# Mutating a nanobody against chorismate mutase

The nanobody covers a largely helical surface of an actinomycete chorismate mutase, along with an adjoining loop. Charged and polar side chains mix there with a few hydrophobic ones. All structures and outcomes here are computed rather than measured, so real binding may differ.

Target: MTKDHANGDPAPGTGTGAPRDGSGELRIRVPDASRITDLTAARAAIDAIDAALADLLARRTEVAGVVQRLKPVGGFAGRNPERERQIVAAMAERAPALGPDRLARIMNAVIEAGLEVAEETSRG

Starting binder: QVQLVESGGGLVQAGDSLRLSCAASGRSVSELFMAWFRQAPGKEREFVAAITATGRMTYYADSVRGRFTISKDNAKNTVNLRMNSLKSEDTAIYYCAAARLWFRLFDDERSGISYWGQGTQVTVSS

Predicted starting complex, target first:
Amino acid sequence: MTKDHANGDPAPGTGTGAPRDGSGELRIRVPDASRITDLTAARAAIDAIDAALADLLARRTEVAGVVQRLKPVGGFAGRNPERERQIVAAMAERAPALGPDRLARIMNAVIEAGLEVAEETSRG
Amino acid sequence: QVQLVESGGGLVQAGDSLRLSCAASGRSVSELFMAWFRQAPGKEREFVAAITATGRMTYYADSVRGRFTISKDNAKNTVNLRMNSLKSEDTAIYYCAAARLWFRLFDDERSGISYWGQGTQVTVSS
Repeated sequence: MTKDHANGDPAPGTGTGAPRDGSGELRIRVPDASRITDLTAARAAIDAIDAALADLLARRTEVAGVVQRLKPVGGFAGRNPERERQIVAAMAERAPALGPDRLARIMNAVIEAGLEVAEETSRG
Repeated sequence: QVQLVESGGGLVQAGDSLRLSCAASGRSVSELFMAWFRQAPGKEREFVAAITATGRMTYYADSVRGRFTISKDNAKNTVNLRMNSLKSEDTAIYYCAAARLWFRLFDDERSGISYWGQGTQVTVSS
């Protein structure tokens, strides 16, 4: 009888399944690479980073959906090449080891995925 | 290393339909973002339509939305533009373009991985 005793019940009426995160804001904590000394710890650090990355991608997809709802139509139907160049340039300043060419490939996929999700959601 | 060849242009009357085709060689169209651009005499080249590498998203200039449809045929390694309800202002040379990344479609050819065909003429008489 460990634990969990006598109460295991969650609050009544909460079987709808949607997660609740009260704040709406994400805060991400990432492991310090300089303190990793063995493969098991390195793998655990990568797993934590990948979990944070998934959370950021999910939020980015949600925000991309808001952007699509706020702009009705553009000349390129909502995919502005100049904005994508600006995104890549800004990210390359923050991650110089990846550099603009690798970041361009990564962000092309991220942007396209977000637009695909927004399109699927708008089709009811 | 990617070659693009357009076909299907010609002379038609206003209100007619026409289908352009762009055959790609050197790489599968499933790996390429592809687009049609057009250039009328005395004007700058303008974007017409684009389709993503996966084929799942399409984009159109406002002047052609609802009249033109871009599509891919992976088996024939082509991208196509069906043009309905043609108007005299659609008269132009139509160019097929390809790139491995979306924004490279809009770079000049010095980007090194955007590829262009030689163009096919479409003339719409009234």

Numbering runs sequentially along each chain, not by an antibody scheme. All mutations are in the binder, whose binding loops are CDR1, CDR2 and CDR3. Each candidate is compared with the working design, the best so far.

## F33Q+W102D

Does F33Q+W102D impair binding? Yes, predicted binding is severely impaired. In CDR1, Phe33 rests against target Asn108 and Glu112, while CDR3's Trp102 lies against target Arg79 and Glu84. With smaller, polar replacements, the binder cannot be placed reliably. Lost aromatic surface may be responsible, as may an aspartate near target Glu84.

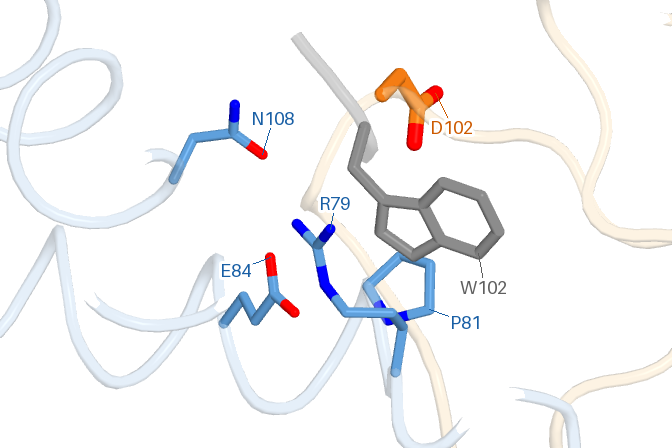
W102D, with the old side chain gray, the new one orange, and target Arg79, Pro81, Glu84 and Asn108 blue. Each close-up shows one of several predicted models, with close polar atoms joined by dashes; the text follows the consensus of the predictions, so the two can differ.

## A53T+Y59V+R100Y+R104K

Would A53T+Y59V+R100Y+R104K give a firmer hold? No, the modelled hold is far weaker, and no dependable pose emerges. Binder Ala53 and Arg100 have little contact to lose, but CDR2's Tyr59 leans on target Arg79, and CDR3's Arg104 pairs with target Asp101. Valine may be too short to replace tyrosine, though no single cause is isolated.

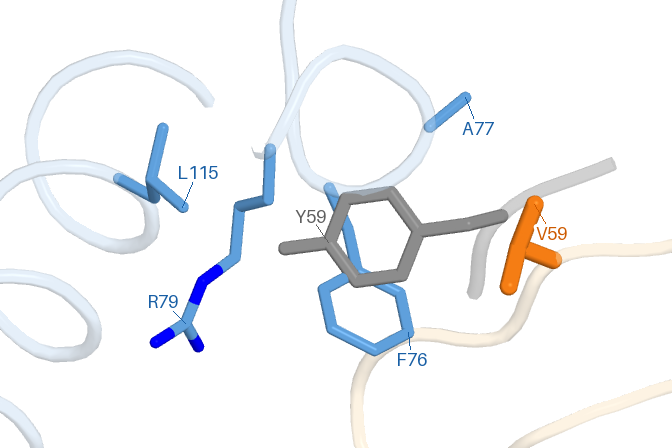
Y59V beside target Phe76, Ala77, Arg79 and Leu115.

## F33Y+T52S

True or false: with F33Y+T52S, the binder binds less well. False; it is predicted to bind better. Tyr33 keeps the ring's packing and, with its added hydroxyl, hydrogen-bonds to target Arg79, Asn108 and Glu112. In CDR2, Ser52 gives up threonine's hydrogen bond to target Glu112, but binder Tyr59 gains bonds to both that glutamate and target Arg79. The richer network plausibly outweighs the loss. Both mutations enter the working design.

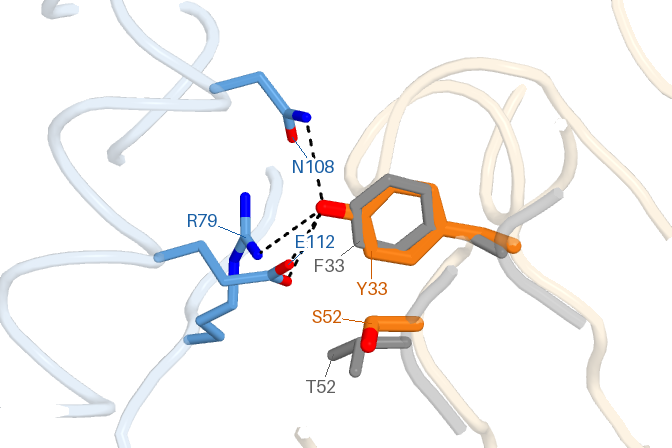
F33Y+T52S with target Arg79, Asn108 and Glu112.

## Y33H+F103I+F106E+D107Y

Is Y33H+F103I+F106E+D107Y likely to strengthen binding? No, it is expected to weaken it greatly. Besides Tyr33, it replaces CDR3's Phe103 and Phe106, which both meet target Pro81, and Asp107, which forms a salt bridge with target Arg85. The resulting pose is too uncertain to show which loss matters most.

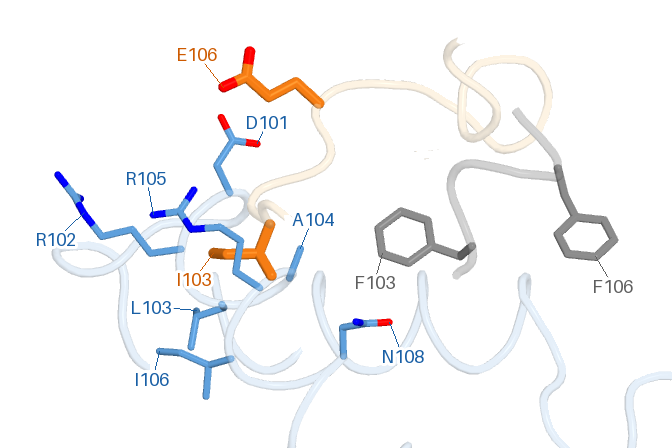
F103I+F106E, laid onto the earlier design's pose, with target residues including Asp101, Ala104, Arg105 and Asn108.

## Y59L+F106L

Which way does binding move with Y59L+F106L? Sharply downward in the prediction, with no settled pose. Leucine cannot supply binder Tyr59's hydrogen bonds to target Arg79 and Glu112, and may fit target Phe76 and Pro81 less well than binder Phe106 does.

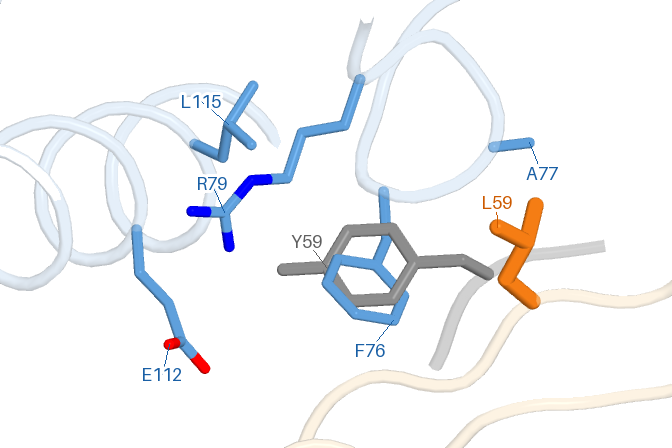
Y59L among target Phe76, Ala77, Arg79, Glu112 and Leu115.

## Y33F+S52D+L101A+F106L

Is Y33F+S52D+L101A+F106L an improvement or a regression? A large predicted regression, leaving the binder's placement unclear. Binder Tyr33 loses its hydroxyl, Phe106 its ring, and Leu101 most of the side chain that meets target Ala104, Arg105 and Asn108. The new Asp52 might also repel target Glu112.

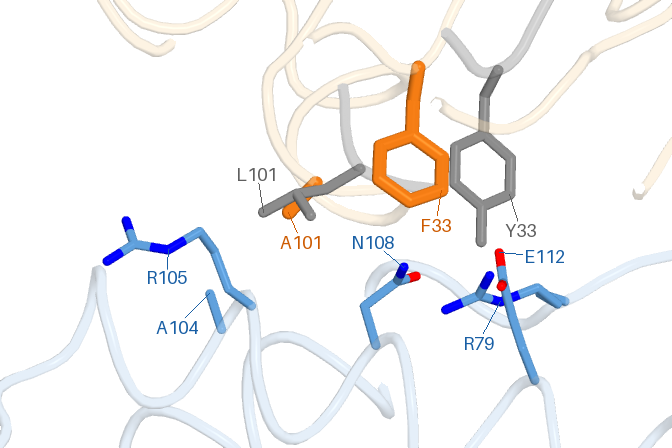
Y33F+L101A with target Arg79, Ala104, Arg105, Asn108 and Glu112.

## Y59K+F106M

Does Y59K+F106M impair binding? Yes, computed binding falls steeply, and no trustworthy pose remains. Flexible chains replace the rings that meet target Arg79, Phe76 and Pro81. Lysine at binder position 59 could in principle pair with target Glu112, but may be repelled by target Arg79.

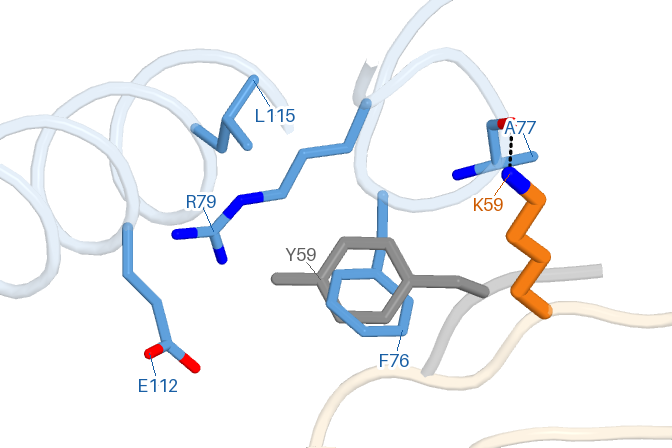
Y59K near target Phe76, Ala77, Arg79, Glu112 and Leu115.

## A53P+I113N

Would the binder hold on more firmly with A53P+I113N? Yes, a firmer hold is predicted. Neither original residue has a steady target contact; afterwards, CDR2's Pro53 only grazes target Glu112, and CDR3's Asn113 still has none. Contacts do not explain the gain, though proline may stiffen its loop. Both mutations are carried forward.

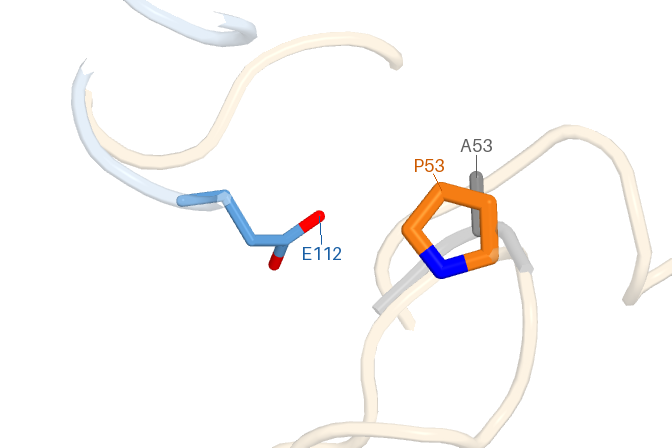
A53P with target Glu112.

## T54N+W102F+F103L+R104L

True or false: T54N+W102F+F103L+R104L binds less well than the working design. False; modelled binding improves. Binder Phe102 keeps packing against target Arg79 and a backbone hydrogen bond to Asn108, but loses tryptophan's other contacts. Binder Leu103 retains target Glu84 and Arg85 while releasing Pro81 and Ala104.

Binder Leu104 abandons the salt bridge to target Asp101, and position 54 still only brushes target Glu116. These losses do not explain the gain, but suggest that those contacts are dispensable here. All four mutations join the working design.

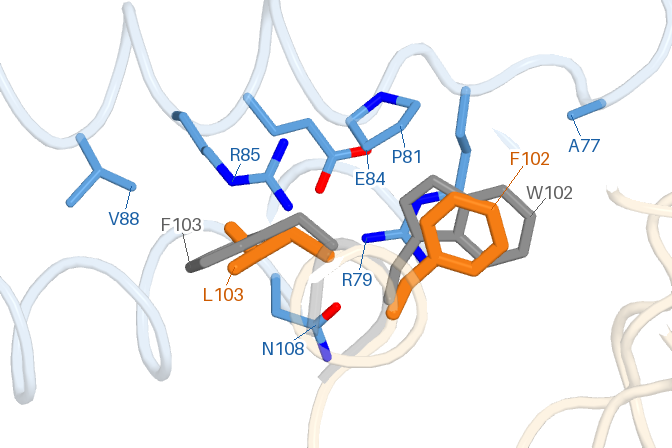
W102F+F103L with target residues including Arg79, Pro81, Glu84, Arg85 and Asn108.

## F102D+L103N

Is F102D+L103N likely to strengthen binding? No, it is predicted to weaken it greatly, with no reliable pose. Binder Phe102 and Leu103 lie against target Arg79 and Glu84. Although charged, those target residues have hydrocarbon stems, which may suit nonpolar partners better than short polar ones.

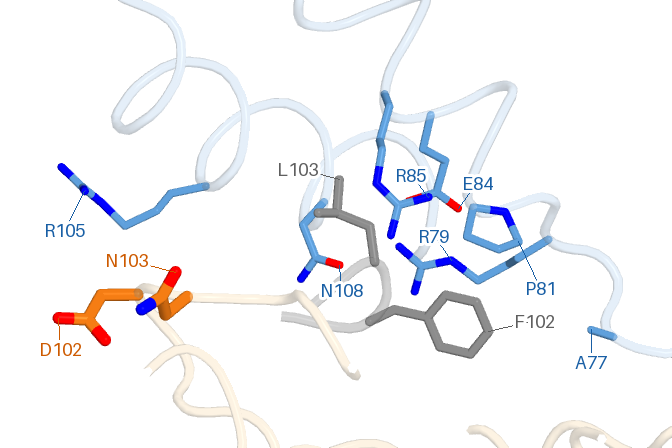
F102D+L103N, laid onto the earlier design's pose, with target residues including Arg79, Glu84 and Arg85.

## S52G+D107L

In which direction does S52G+D107L move binding? Far downward, as computed. Binder position 52 still only skims target Glu112, but uncharged Leu107 cannot keep aspartate's salt bridge to target Arg85. Binder Tyr33 also loses its hydrogen bond to target Arg79. The missing charge pair is a plausible cause, though glycine's flexibility may contribute.

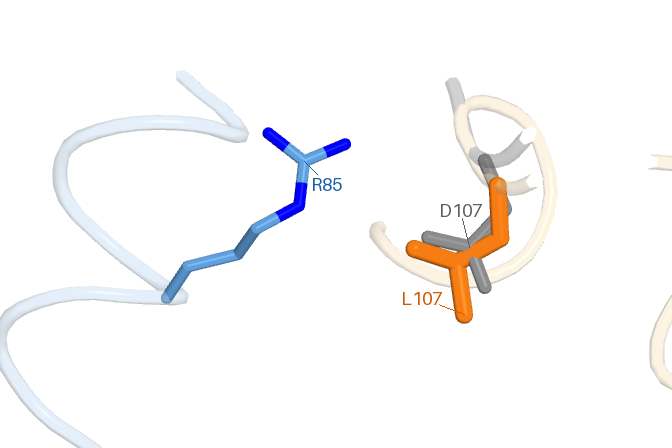
D107L beside target Arg85.

## P53A+L101Y

Is P53A+L101Y a step forward or back? A long step back in predicted binding. Binder position 53 has no steady contact in either design, and Tyr101 meets target Ala104, Arg105 and Asn108 as leucine does. However, binder Tyr33 loses target Asn108, and binder Met57 loses target Glu112. The bulkier ring, or removal of the proline, may unsettle these contacts.

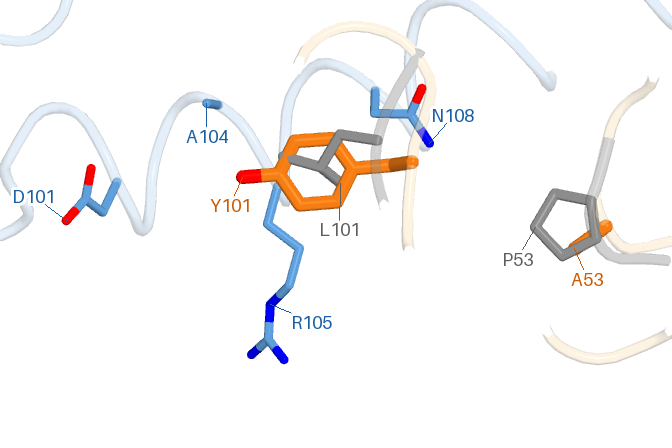
P53A+L101Y with target Asp101, Ala104, Arg105 and Asn108.

## Y59F+L103I+F106L+D107Y

Does Y59F+L103I+F106L+D107Y impair binding? Yes, modelled binding suffers badly, and the binder shifts. Lacking a hydroxyl, its Phe59 still touches target Arg79 but forms no hydrogen bonds. The salt bridge to target Arg85 disappears, as do binder Tyr33's bonds to target Arg79 and Asn108. Fresh packing, including Ile103 on target Met107 and Leu106 on target Glu82, apparently cannot compensate.

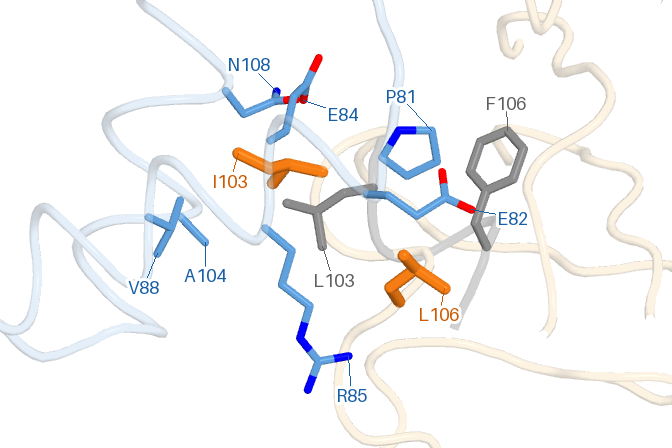
L103I+F106L with target residues including Pro81, Glu82, Glu84, Arg85 and Asn108.

## M57L+F106M

Would M57L+F106M tighten the binder's grip? No, the predicted grip is much looser. CDR2's Leu57 touches target Glu112, Leu115 and Glu116 as methionine does, while binder Met106 keeps target Pro81 but loses the backbone hydrogen bond to Arg85. Target Glu112 also loses binder Tyr33's packing and Tyr59's hydrogen bond. Even conservative swaps, it seems, can disturb other contacts.

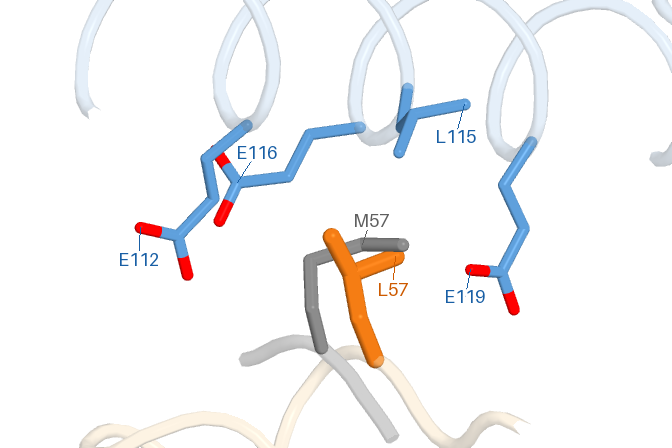
M57L against target Glu112, Leu115, Glu116 and Glu119.

## Y33I+S52T+L101F+L103F

True or false: Y33I+S52T+L101F+L103F binds less well than the working design. True; it is predicted to bind far less well. Binder Phe101 keeps leucine's partners, Phe103 packs more widely, and Thr52 stays marginal. But Ile33 makes no steady contact, and hydrogen bonds from binder positions 59, 102 and 103 to target Glu112, Asn108 and Arg85, respectively, vanish. Extra packing seems a poor substitute.

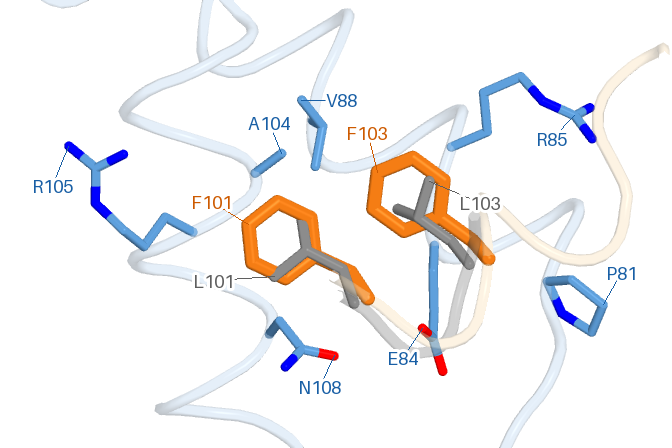
L101F+L103F with target residues including Pro81, Glu84, Val88, Ala104 and Asn108.

## Y33Q+M57K

Is Y33Q+M57K likely to strengthen binding? No, much weaker binding is expected, and the pose is unresolved. Glutamine can form hydrogen bonds but lacks binder Tyr33's rigid ring against target Asn108 and Glu112. Lysine might suit the target glutamates beside binder Met57, yet may cover target Leu115 poorly. The two effects cannot be separated.

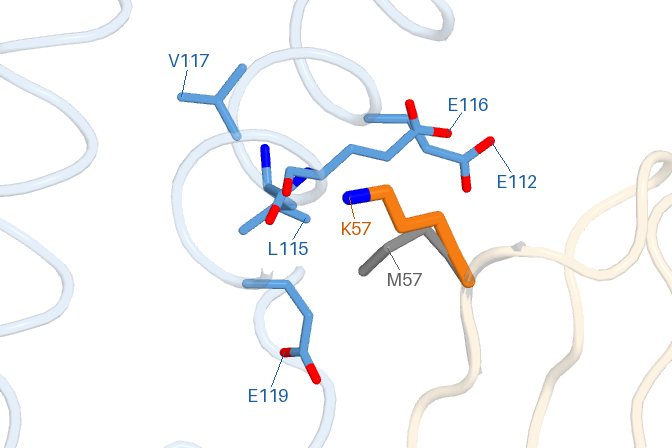
M57K, laid onto the earlier design's pose, with target Glu112, Leu115, Glu116, Val117 and Glu119.

## What this target wants

The best design carries F33Y+T52S+A53P+T54N+W102F+F103L+R104L+I113N. It is predicted to bind far better than the start, with a confidently modelled interface.

Final binder: QVQLVESGGGLVQAGDSLRLSCAASGRSVSELYMAWFRQAPGKEREFVAAISPNGRMTYYADSVRGRFTISKDNAKNTVNLRMNSLKSEDTAIYYCAAARLFLLLFDDERSGNSYWGQGTQVTVSS

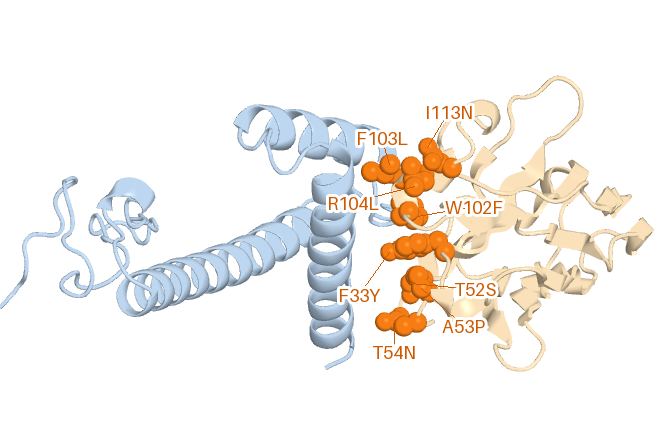
The whole final complex, with the target pale blue, the binder pale orange and side chains that differ from the start as orange spheres.

The predictions favor tyrosines at binder positions 33 and 59, combining ring packing with hydrogen bonds to target Arg79 and Glu112, plus Asn108 for position 33. In CDR3, they favor hydrophobic side chains: Leu101 against target Ala104, Arg105 and Asn108, Phe102 against target Arg79, Leu103 against target Glu84, and Phe106 against target Pro81. Binder Met57 and framework Phe47 add packing on target Leu115 and Phe76, respectively. Complementary charges complete the interface, with binder Asp107 facing target Arg85, and binder Arg56 facing target Glu116 and Glu120.

The predictions disfavor short polar or acidic residues in the hydrophobic CDR3 positions, removal of the Asp107 charge, and trading either tyrosine's hydrogen bonds for more packing. Because every candidate combines mutations, and positions 47 and 56 are never varied, each single-position preference remains an inference.